The target is an archaeal inorganic diphosphatase.

Target sequence: MKIVIETPKYSFFKYNKTEKGYEIAFFSPLPTIFNYGFIEGTKSPDGMEEDAVVLGPRLLQGSILEREKFDGVVKFLDDSVRDDKKIVYINGFRSPFLLSLYFRLYALFKVFLYAFKKRKIAKCKFEGIIFE

Starting minibinder sequence: NEEEEEEAMMEEMLYNLGLGFVPQTLARRGVSPDQIDERQIRAKARKYARAAAEIRRAGGEDVDEEVDALLEDFVRAMKRIVREILRSQ

Folding the sequences together gives this model.
Amino acid sequence: MKIVIETPKYSFFKYNKTEKGYEIAFFSPLPTIFNYGFIEGTKSPDGMEEDAVVLGPRLLQGSILEREKFDGVVKFLDDSVRDDKKIVYINGFRSPFLLSLYFRLYALFKVFLYAFKKRKIAKCKFEGIIFE
Amino acid sequence: NEEEEEEAMMEEMLYNLGLGFVPQTLARRGVSPDQIDERQIRAKARKYARAAAEIRRAGGEDVDEEVDALLEDFVRAMKRIVREILRSQ
Repeated sequence: MKIVIETPKYSFFKYNKTEKGYEIAFFSPLPTIFNYGFIEGTKSPDGMEEDAVVLGPRLLQGSILEREKFDGVVKFLDDSVRDDKKIVYINGFRSPFLLSLYFRLYALFKVFLYAFKKRKIAKCKFEGIIFE
Repeated sequence: NEEEEEEAMMEEMLYNLGLGFVPQTLARRGVSPDQIDERQIRAKARKYARAAAEIRRAGGEDVDEEVDALLEDFVRAMKRIVREILRSQ
């Protein structure tokens, strides 16, 4: 599987790769504590490629990682839609607890964002991490 | 040490979440973010990060429920900061 990094570790802006390059999807007060991207050639229920959480040193936007398997899954709902994220380890990851806390806070932020930007009560929920 | 780094990261995440929540809520009521004492948000973030670290160290079967309750308390603390500022207007 080929993973493309869209949002480097410690970013305040979430990026999406488009035909024109990397564009800002939104600002988040929670800087990522991991590299974030997508798995090429996959499809999730939201119509986009599956998300990948890459644990290790900071990678540059546009970096490509090839892996034969993933190391875990973040179970997540975004506005009631399944939006699970594959976990890949490189090295240096120290805290499953911290990763869980991040996604709990991220879910709270997403609910807030839907309420304040779109005037919508949305179900966003961290449902756990499964390690393989 | 790894536990200290983990707690510091938790504090920063909570602090940044509070800095996202409080100013936006006040702005919706027409209140300037200049009314915010960011030190109050930092103090709460530090308190709740320490509490989260204690839950982690204990490592019980109820960790998920305890963390959920802790985060609900943090959100309530942020709402209290907003209410106090609004009342002083």

All structures and outcomes here are computed, so they describe a model's expectation of binding and not a measurement.

The first candidate combines Asn16Ser and Thr25Val in the binder's first helix, where Asn16 rests on target Pro29 and Thr25 grazes target Phe112. It scores above the starting design and becomes the running best. Ser16 lies lightly against target Phe12, Pro29 and Pro31, Val25 has no persistent contact, and binder Asp64 and Val67 now pack against target Arg104. A smaller residue beside the proline-containing loop may let the binder settle better, though neither change is tested alone.

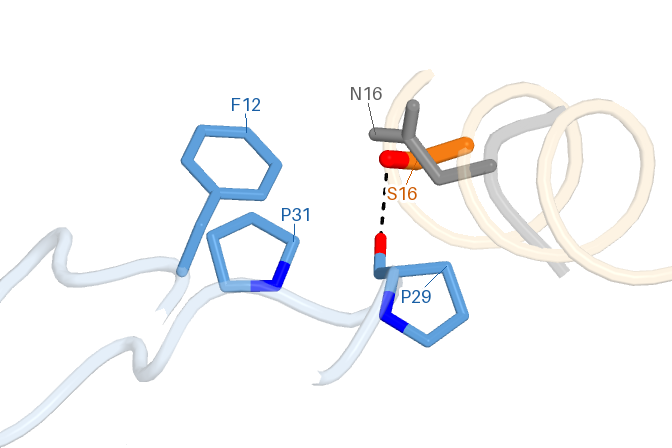
Asn16Ser beside target Phe12, Pro29 and Pro31, with the old side chain in gray, the new one in orange and target residues in blue. The close-ups each come from a single predicted structure, whose polar contacts are dashed; only those that persist from model to model count as bonds in the text.

Glu2Tyr and Arg28Tyr alter opposite ends of the first helix, where Glu2 lies against target Phe93 and Arg28 against target Phe116. The pair is predicted to diminish binding and is dropped. Tyr2 still meets Phe93, but Tyr28 loses steady contact with the target, perhaps because a rigid ring cannot follow arginine's flexible reach. Either change could be responsible.

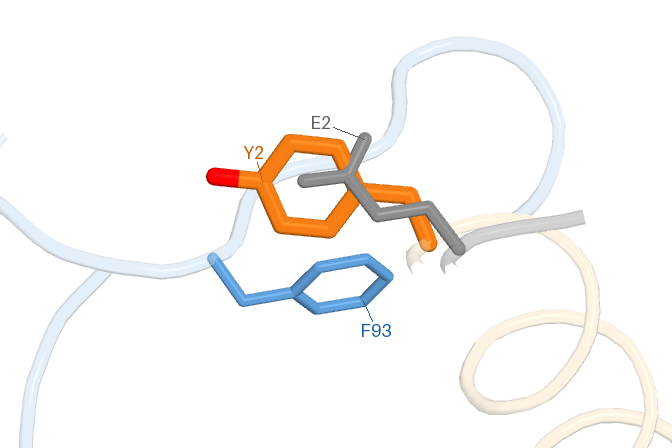
Glu2Tyr next to target Phe93.

Glu2Arg, on its own, reverses the charge of the binder residue touching target Phe93. This candidate scores far below the running best, and the model can no longer place it reliably. The ring contact does not explain so large an effect. Glutamate may suit the helix's amino terminus or the lysine-rich target better than arginine does.

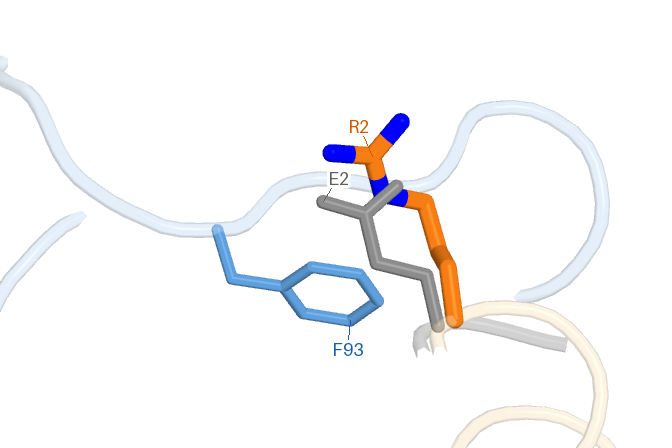
Glu2Arg near target Phe93, with the variant laid onto the earlier design's pose.

The next candidate pairs Arg56Leu in the second helix with Asp64Trp in the third. Arg56 leans on target Phe97, and Asp64 forms a salt bridge with target Arg104. Predicted binding is greatly diminished, with no dependable docking arrangement. Trading a charge partner for a bulky ring is a plausible cause, but the loss of Arg56 may matter as much.

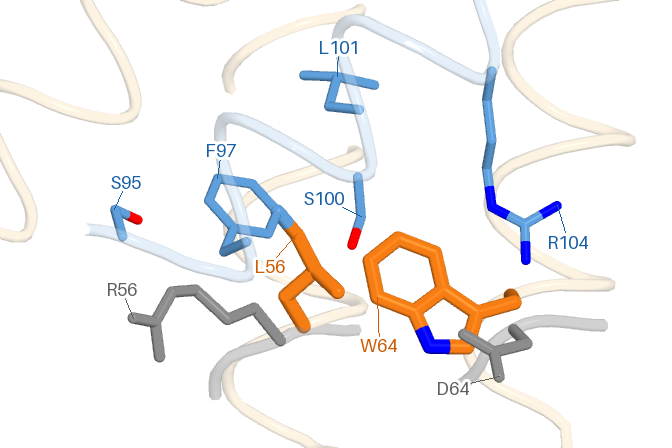
Asp64Trp and Arg56Leu with target Ser95, Phe97, Ser100, Leu101 and Arg104.

Phe21Met replaces a first-helix ring that sits against target Phe112. The change is predicted to boost binding and is carried forward. Met21 keeps that contact, while binder Leu17 picks up packing on target Phe109. A flexible hydrophobic chain probably fits these target rings more easily than another rigid ring does.

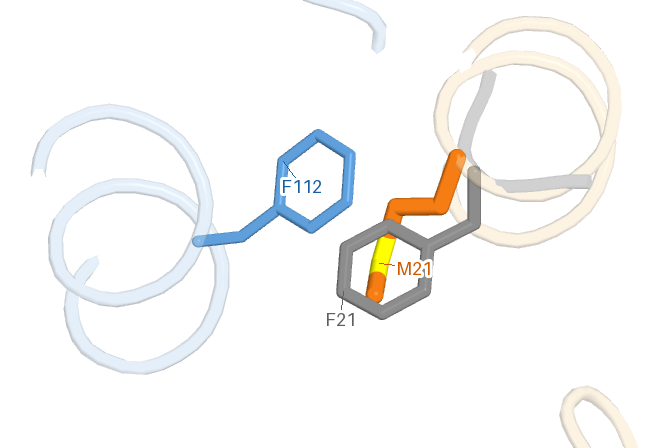
Phe21Met against target Phe112.

Phe74Trp enlarges a third-helix residue that has no consistent contact with the target. The candidate scores above the running best and takes its place. Trp74 only brushes target Leu105, but the first helix shifts its contacts: Ser16 hydrogen-bonds to the backbone of target Pro29, Met21 reaches target Phe109, and Met13 replaces Leu17 against target Leu30. The benefit may therefore be indirect, with the larger ring adjusting how the binder's helices sit together.

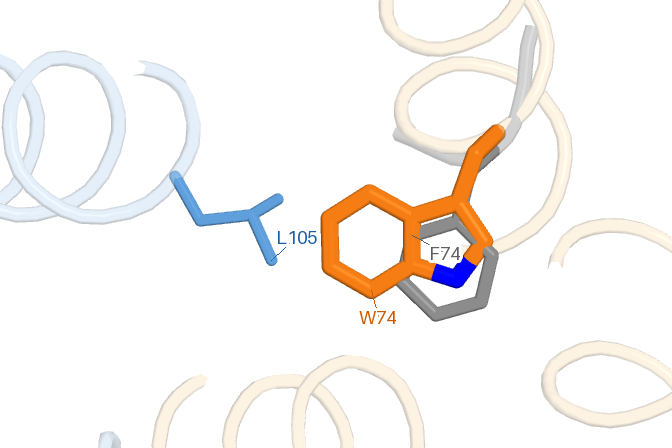
Phe74Trp near target Leu105.

Glu2Gln and Gly20Asn come together in the first helix, where Glu2 contacts target Phe93 and Gly20 just approaches target Pro29. The result scores far below the running best and has no trustworthy placement. A side chain at position 20 could crowd the target loop, while Glu2Gln again removes the negative charge at position 2. The two effects cannot be separated.

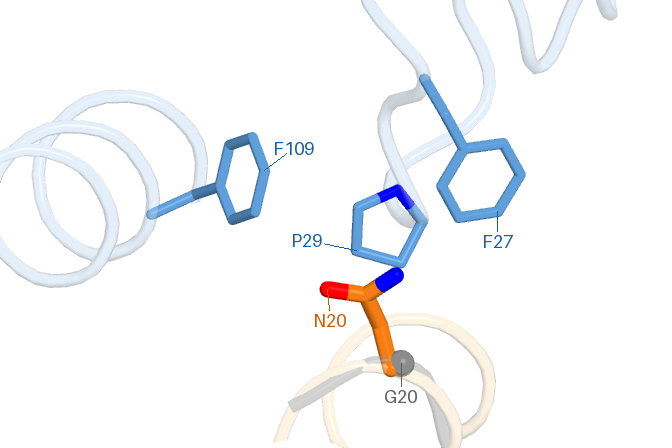
Gly20Asn with target Phe27, Pro29 and Phe109, the variant laid onto the earlier design's pose.

Glu5Leu changes another first-helix neighbor of target Phe93, and the accompanying Arg50Ser changes a second-helix residue with no regular target contact. Predicted binding is essentially unchanged, so the running best stands. Leu5 packs on Phe93 as the glutamate did, and Ser50 remains unengaged. Extra hydrophobicity at this edge of the interface appears to offer little.

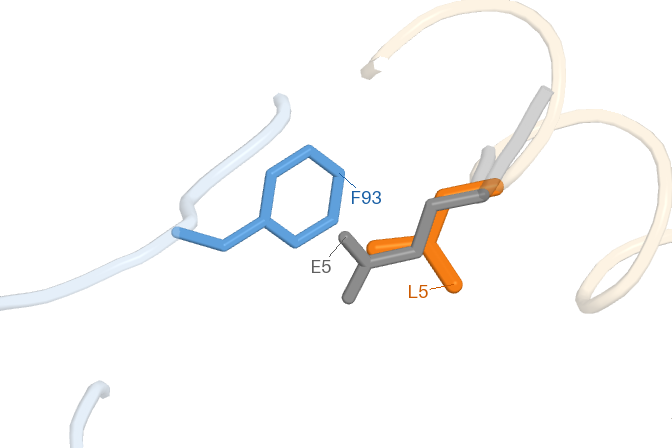
Glu5Leu beside target Phe93.

Arg56His alone puts a short ring in place of the long binder side chain that rests on target Phe97. It is predicted to diminish binding sharply, and no convincing complex emerges. Histidine may fit poorly where arginine can bend along the aromatic surface, although the contacts do not establish the cause.

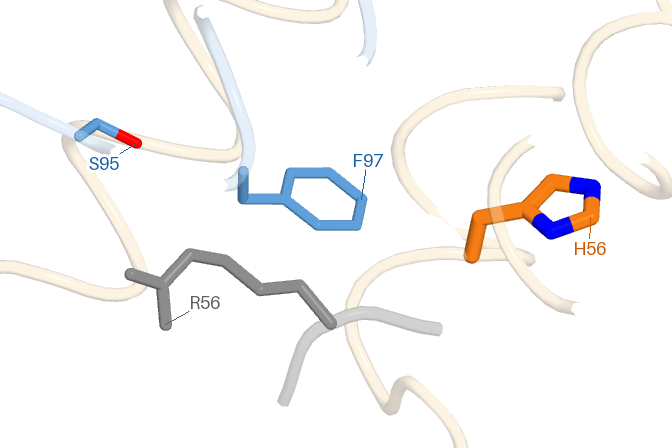
Arg56His near target Ser95 and Phe97, with the variant laid onto the earlier design's pose.

Val25Phe enlarges a first-helix residue that, in the running best, now touches target Phe112 and Phe116. The candidate scores about level with the running best and is not kept. Phe25 contacts only Phe112, binder Met21 leaves target Phe109, and binder Val67 leaves target Arg104. Whatever the ring adds is possibly offset by these losses.

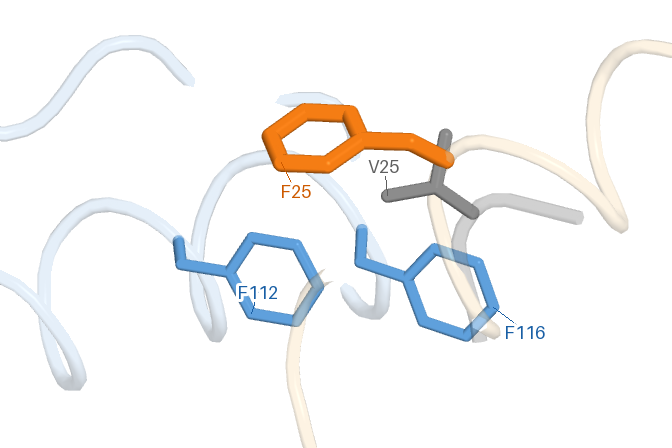
Val25Phe with target Phe112 and Phe116.

Glu2Arg returns, this time with Glu6Met. Binder Glu2 lies on target Phe93, and Glu6 both packs against and hydrogen-bonds to target Ser95. The combination scores far below the running best, with its position on the target uncertain. Methionine cannot be expected to replace that hydrogen bond, but Glu2Arg has a similar effect alone, so little can be concluded about Glu6Met.

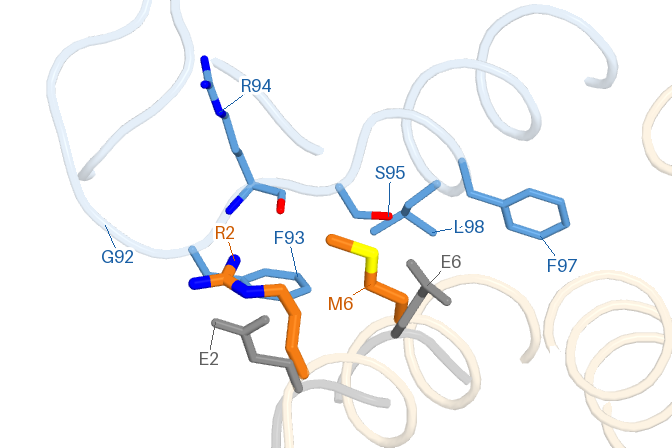
Glu6Met and Glu2Arg near target Phe93, Ser95, Phe97 and Leu98, the variant laid onto the earlier design's pose.

Leu71Trp alters a third-helix residue nestled against target Leu101, Arg104 and Leu105. A large drop in binding is predicted, and the model finds no reliable fit. Leucine seems already to fill this central space, so tryptophan probably holds the helices apart. The same residue is accepted at binder position 74, which lies farther from the target.

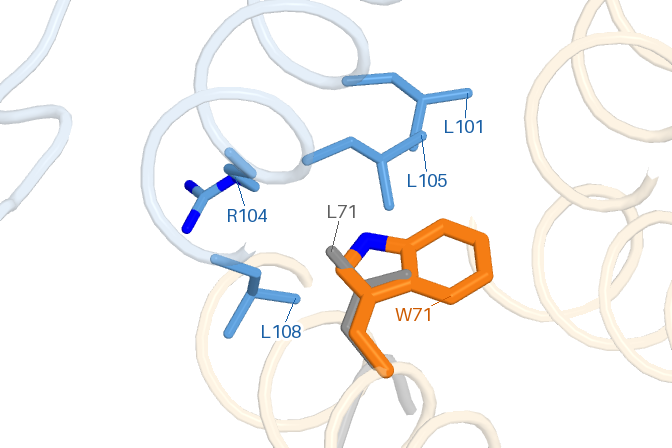
Leu71Trp among target Leu101, Arg104, Leu105 and Leu108.

Glu6Leu and Arg56Ala replace the binder's hydrogen-bond partner for target Ser95 and one of its contacts with target Phe97. This candidate scores below the running best. Leu6 packs on target Leu98 instead, Ala56 still touches Phe97, and binder Met13 gains target Leu105. However, binder Ser16 loses its bond to target Pro29, and Met21 loses target Phe109. The missing hydrogen bonds may explain the decline, though the two changes are confounded. Since the complex survives with alanine, arginine at position 56 is not strictly needed for docking.

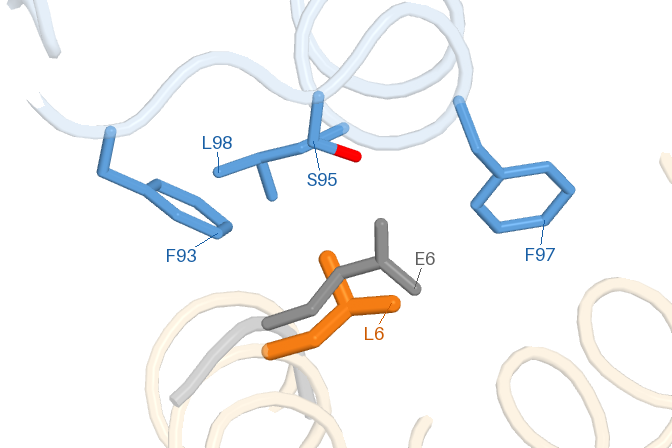
Glu6Leu with target Phe93, Ser95, Phe97 and Leu98.

Met13Phe is combined with Asp68Thr. In the first helix, Met13 reaches among target Leu30, Ile33, Leu98, Leu101 and Tyr102, while in the third, Asp68 forms a salt bridge with target Arg104. Together they are predicted to diminish binding greatly. Phe13 gains Leu105 but gives up Leu98 and Tyr102, and Thr68 only skims Arg104. Binder Met9, Met10 and Met21 also lose their respective contacts with target Ile33, Phe97 and Phe109. A stiff ring in the pocket and a lost charge pair are both credible causes.

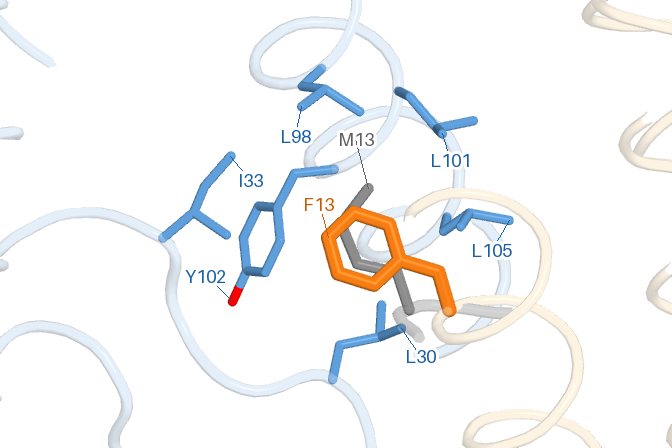
Met13Phe among target Leu30, Ile33, Leu98, Leu101, Tyr102 and Leu105.

Met9Ser shortens a first-helix residue that packs against target Ile33 and Leu98. The candidate scores much the same as the running best, which is retained. Ser9 keeps Leu98 and loses Ile33, suggesting that the latter contact is dispensable, perhaps because binder Met13 also covers it.

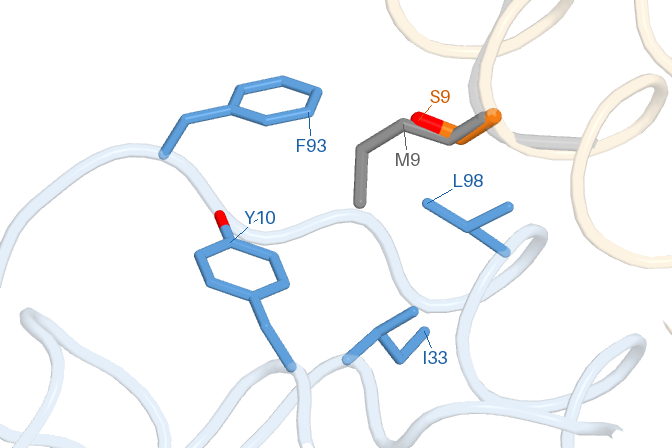
Met9Ser with target Tyr10, Ile33, Phe93 and Leu98.

Arg28Ile and Val63Ile affect opposite ends of the interface. In the running best, Arg28 packs on target Phe116 and hydrogen-bonds to its backbone, while third-helix Val63 touches target Phe97. The pair scores far below the running best. Ile63 adds target Pro96, and binder Glu6, Asp64 and Glu66 gain packing on target Phe93, Arg104 and Phe97, respectively. Yet Ile28 disengages, and binder Met10, Leu14 and Ser16 lose their respective contacts with target Leu101, Leu105 and Pro29. The binder may tilt toward one end at the expense of the center, through either change or both.

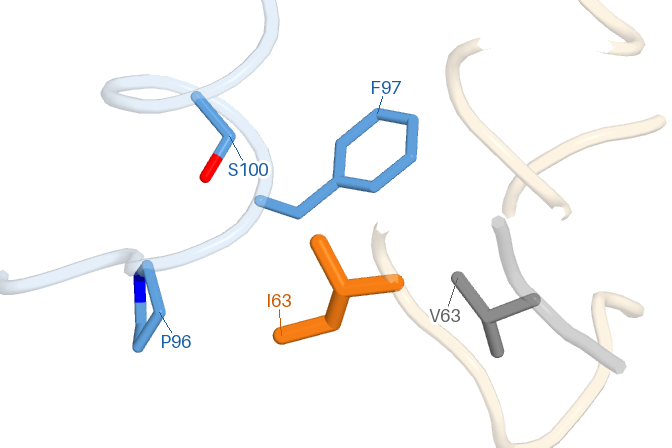
Val63Ile with target Pro96, Phe97 and Ser100, the old binder laid onto the new pose.

The best design overall carries Asn16Ser, Thr25Val, Phe21Met and Phe74Trp. It scores far above the starting design, and its interface is predicted with confidence.

Final sequence: NEEEEEEAMMEEMLYSLGLGMVPQVLARRGVSPDQIDERQIRAKARKYARAAAEIRRAGGEDVDEEVDALLEDWVRAMKRIVREILRSQ

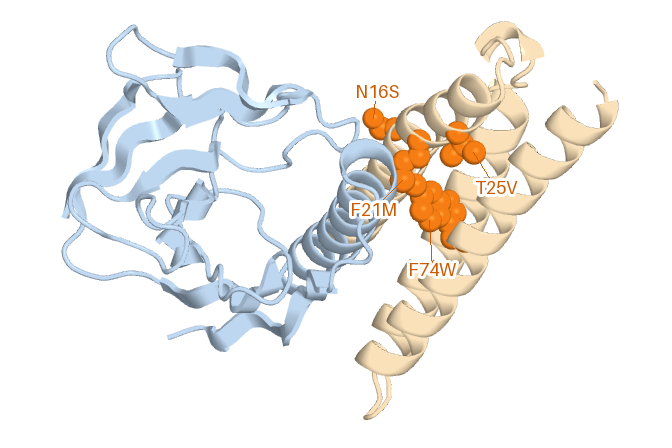
The final complex, with the target in pale blue, the binder in pale orange and the side chains that differ from the start as orange spheres.

The predictions favor a binder that covers the target's hydrophobic helical face, from Phe97 to Phe116, with aliphatic side chains of moderate size. Binder Met10, Met13, Leu14, Leu17 and Leu71 form the center, and Val63 and Val67 lie on target Phe97. Flexible methionine is preferred to phenylalanine at binder position 21, against target Phe109 and Phe112. Tryptophan is favored at position 74, just outside the main contact.

Polar residues border this core. The favored design keeps binder Asp64 and Asp68 paired with target Arg104, and has hydrogen bonds from Glu6 to target Ser95, Ser16 to the backbone of target Pro29, and Arg28 to the backbone of target Phe116. Their individual contributions remain uncertain because they are changed only in combinations. Binder Glu2 and Arg56 are also best retained, whereas positions 5, 9, 25 and 50 tolerate the substitutions tried.

The clearest things to avoid in the binder are arginine at position 2, histidine at 56 and tryptophan at 71. Evidence from paired changes also argues, less firmly, against added bulk at 13 or 20 and against trading the border's salt bridges and hydrogen bonds for hydrophobic surface.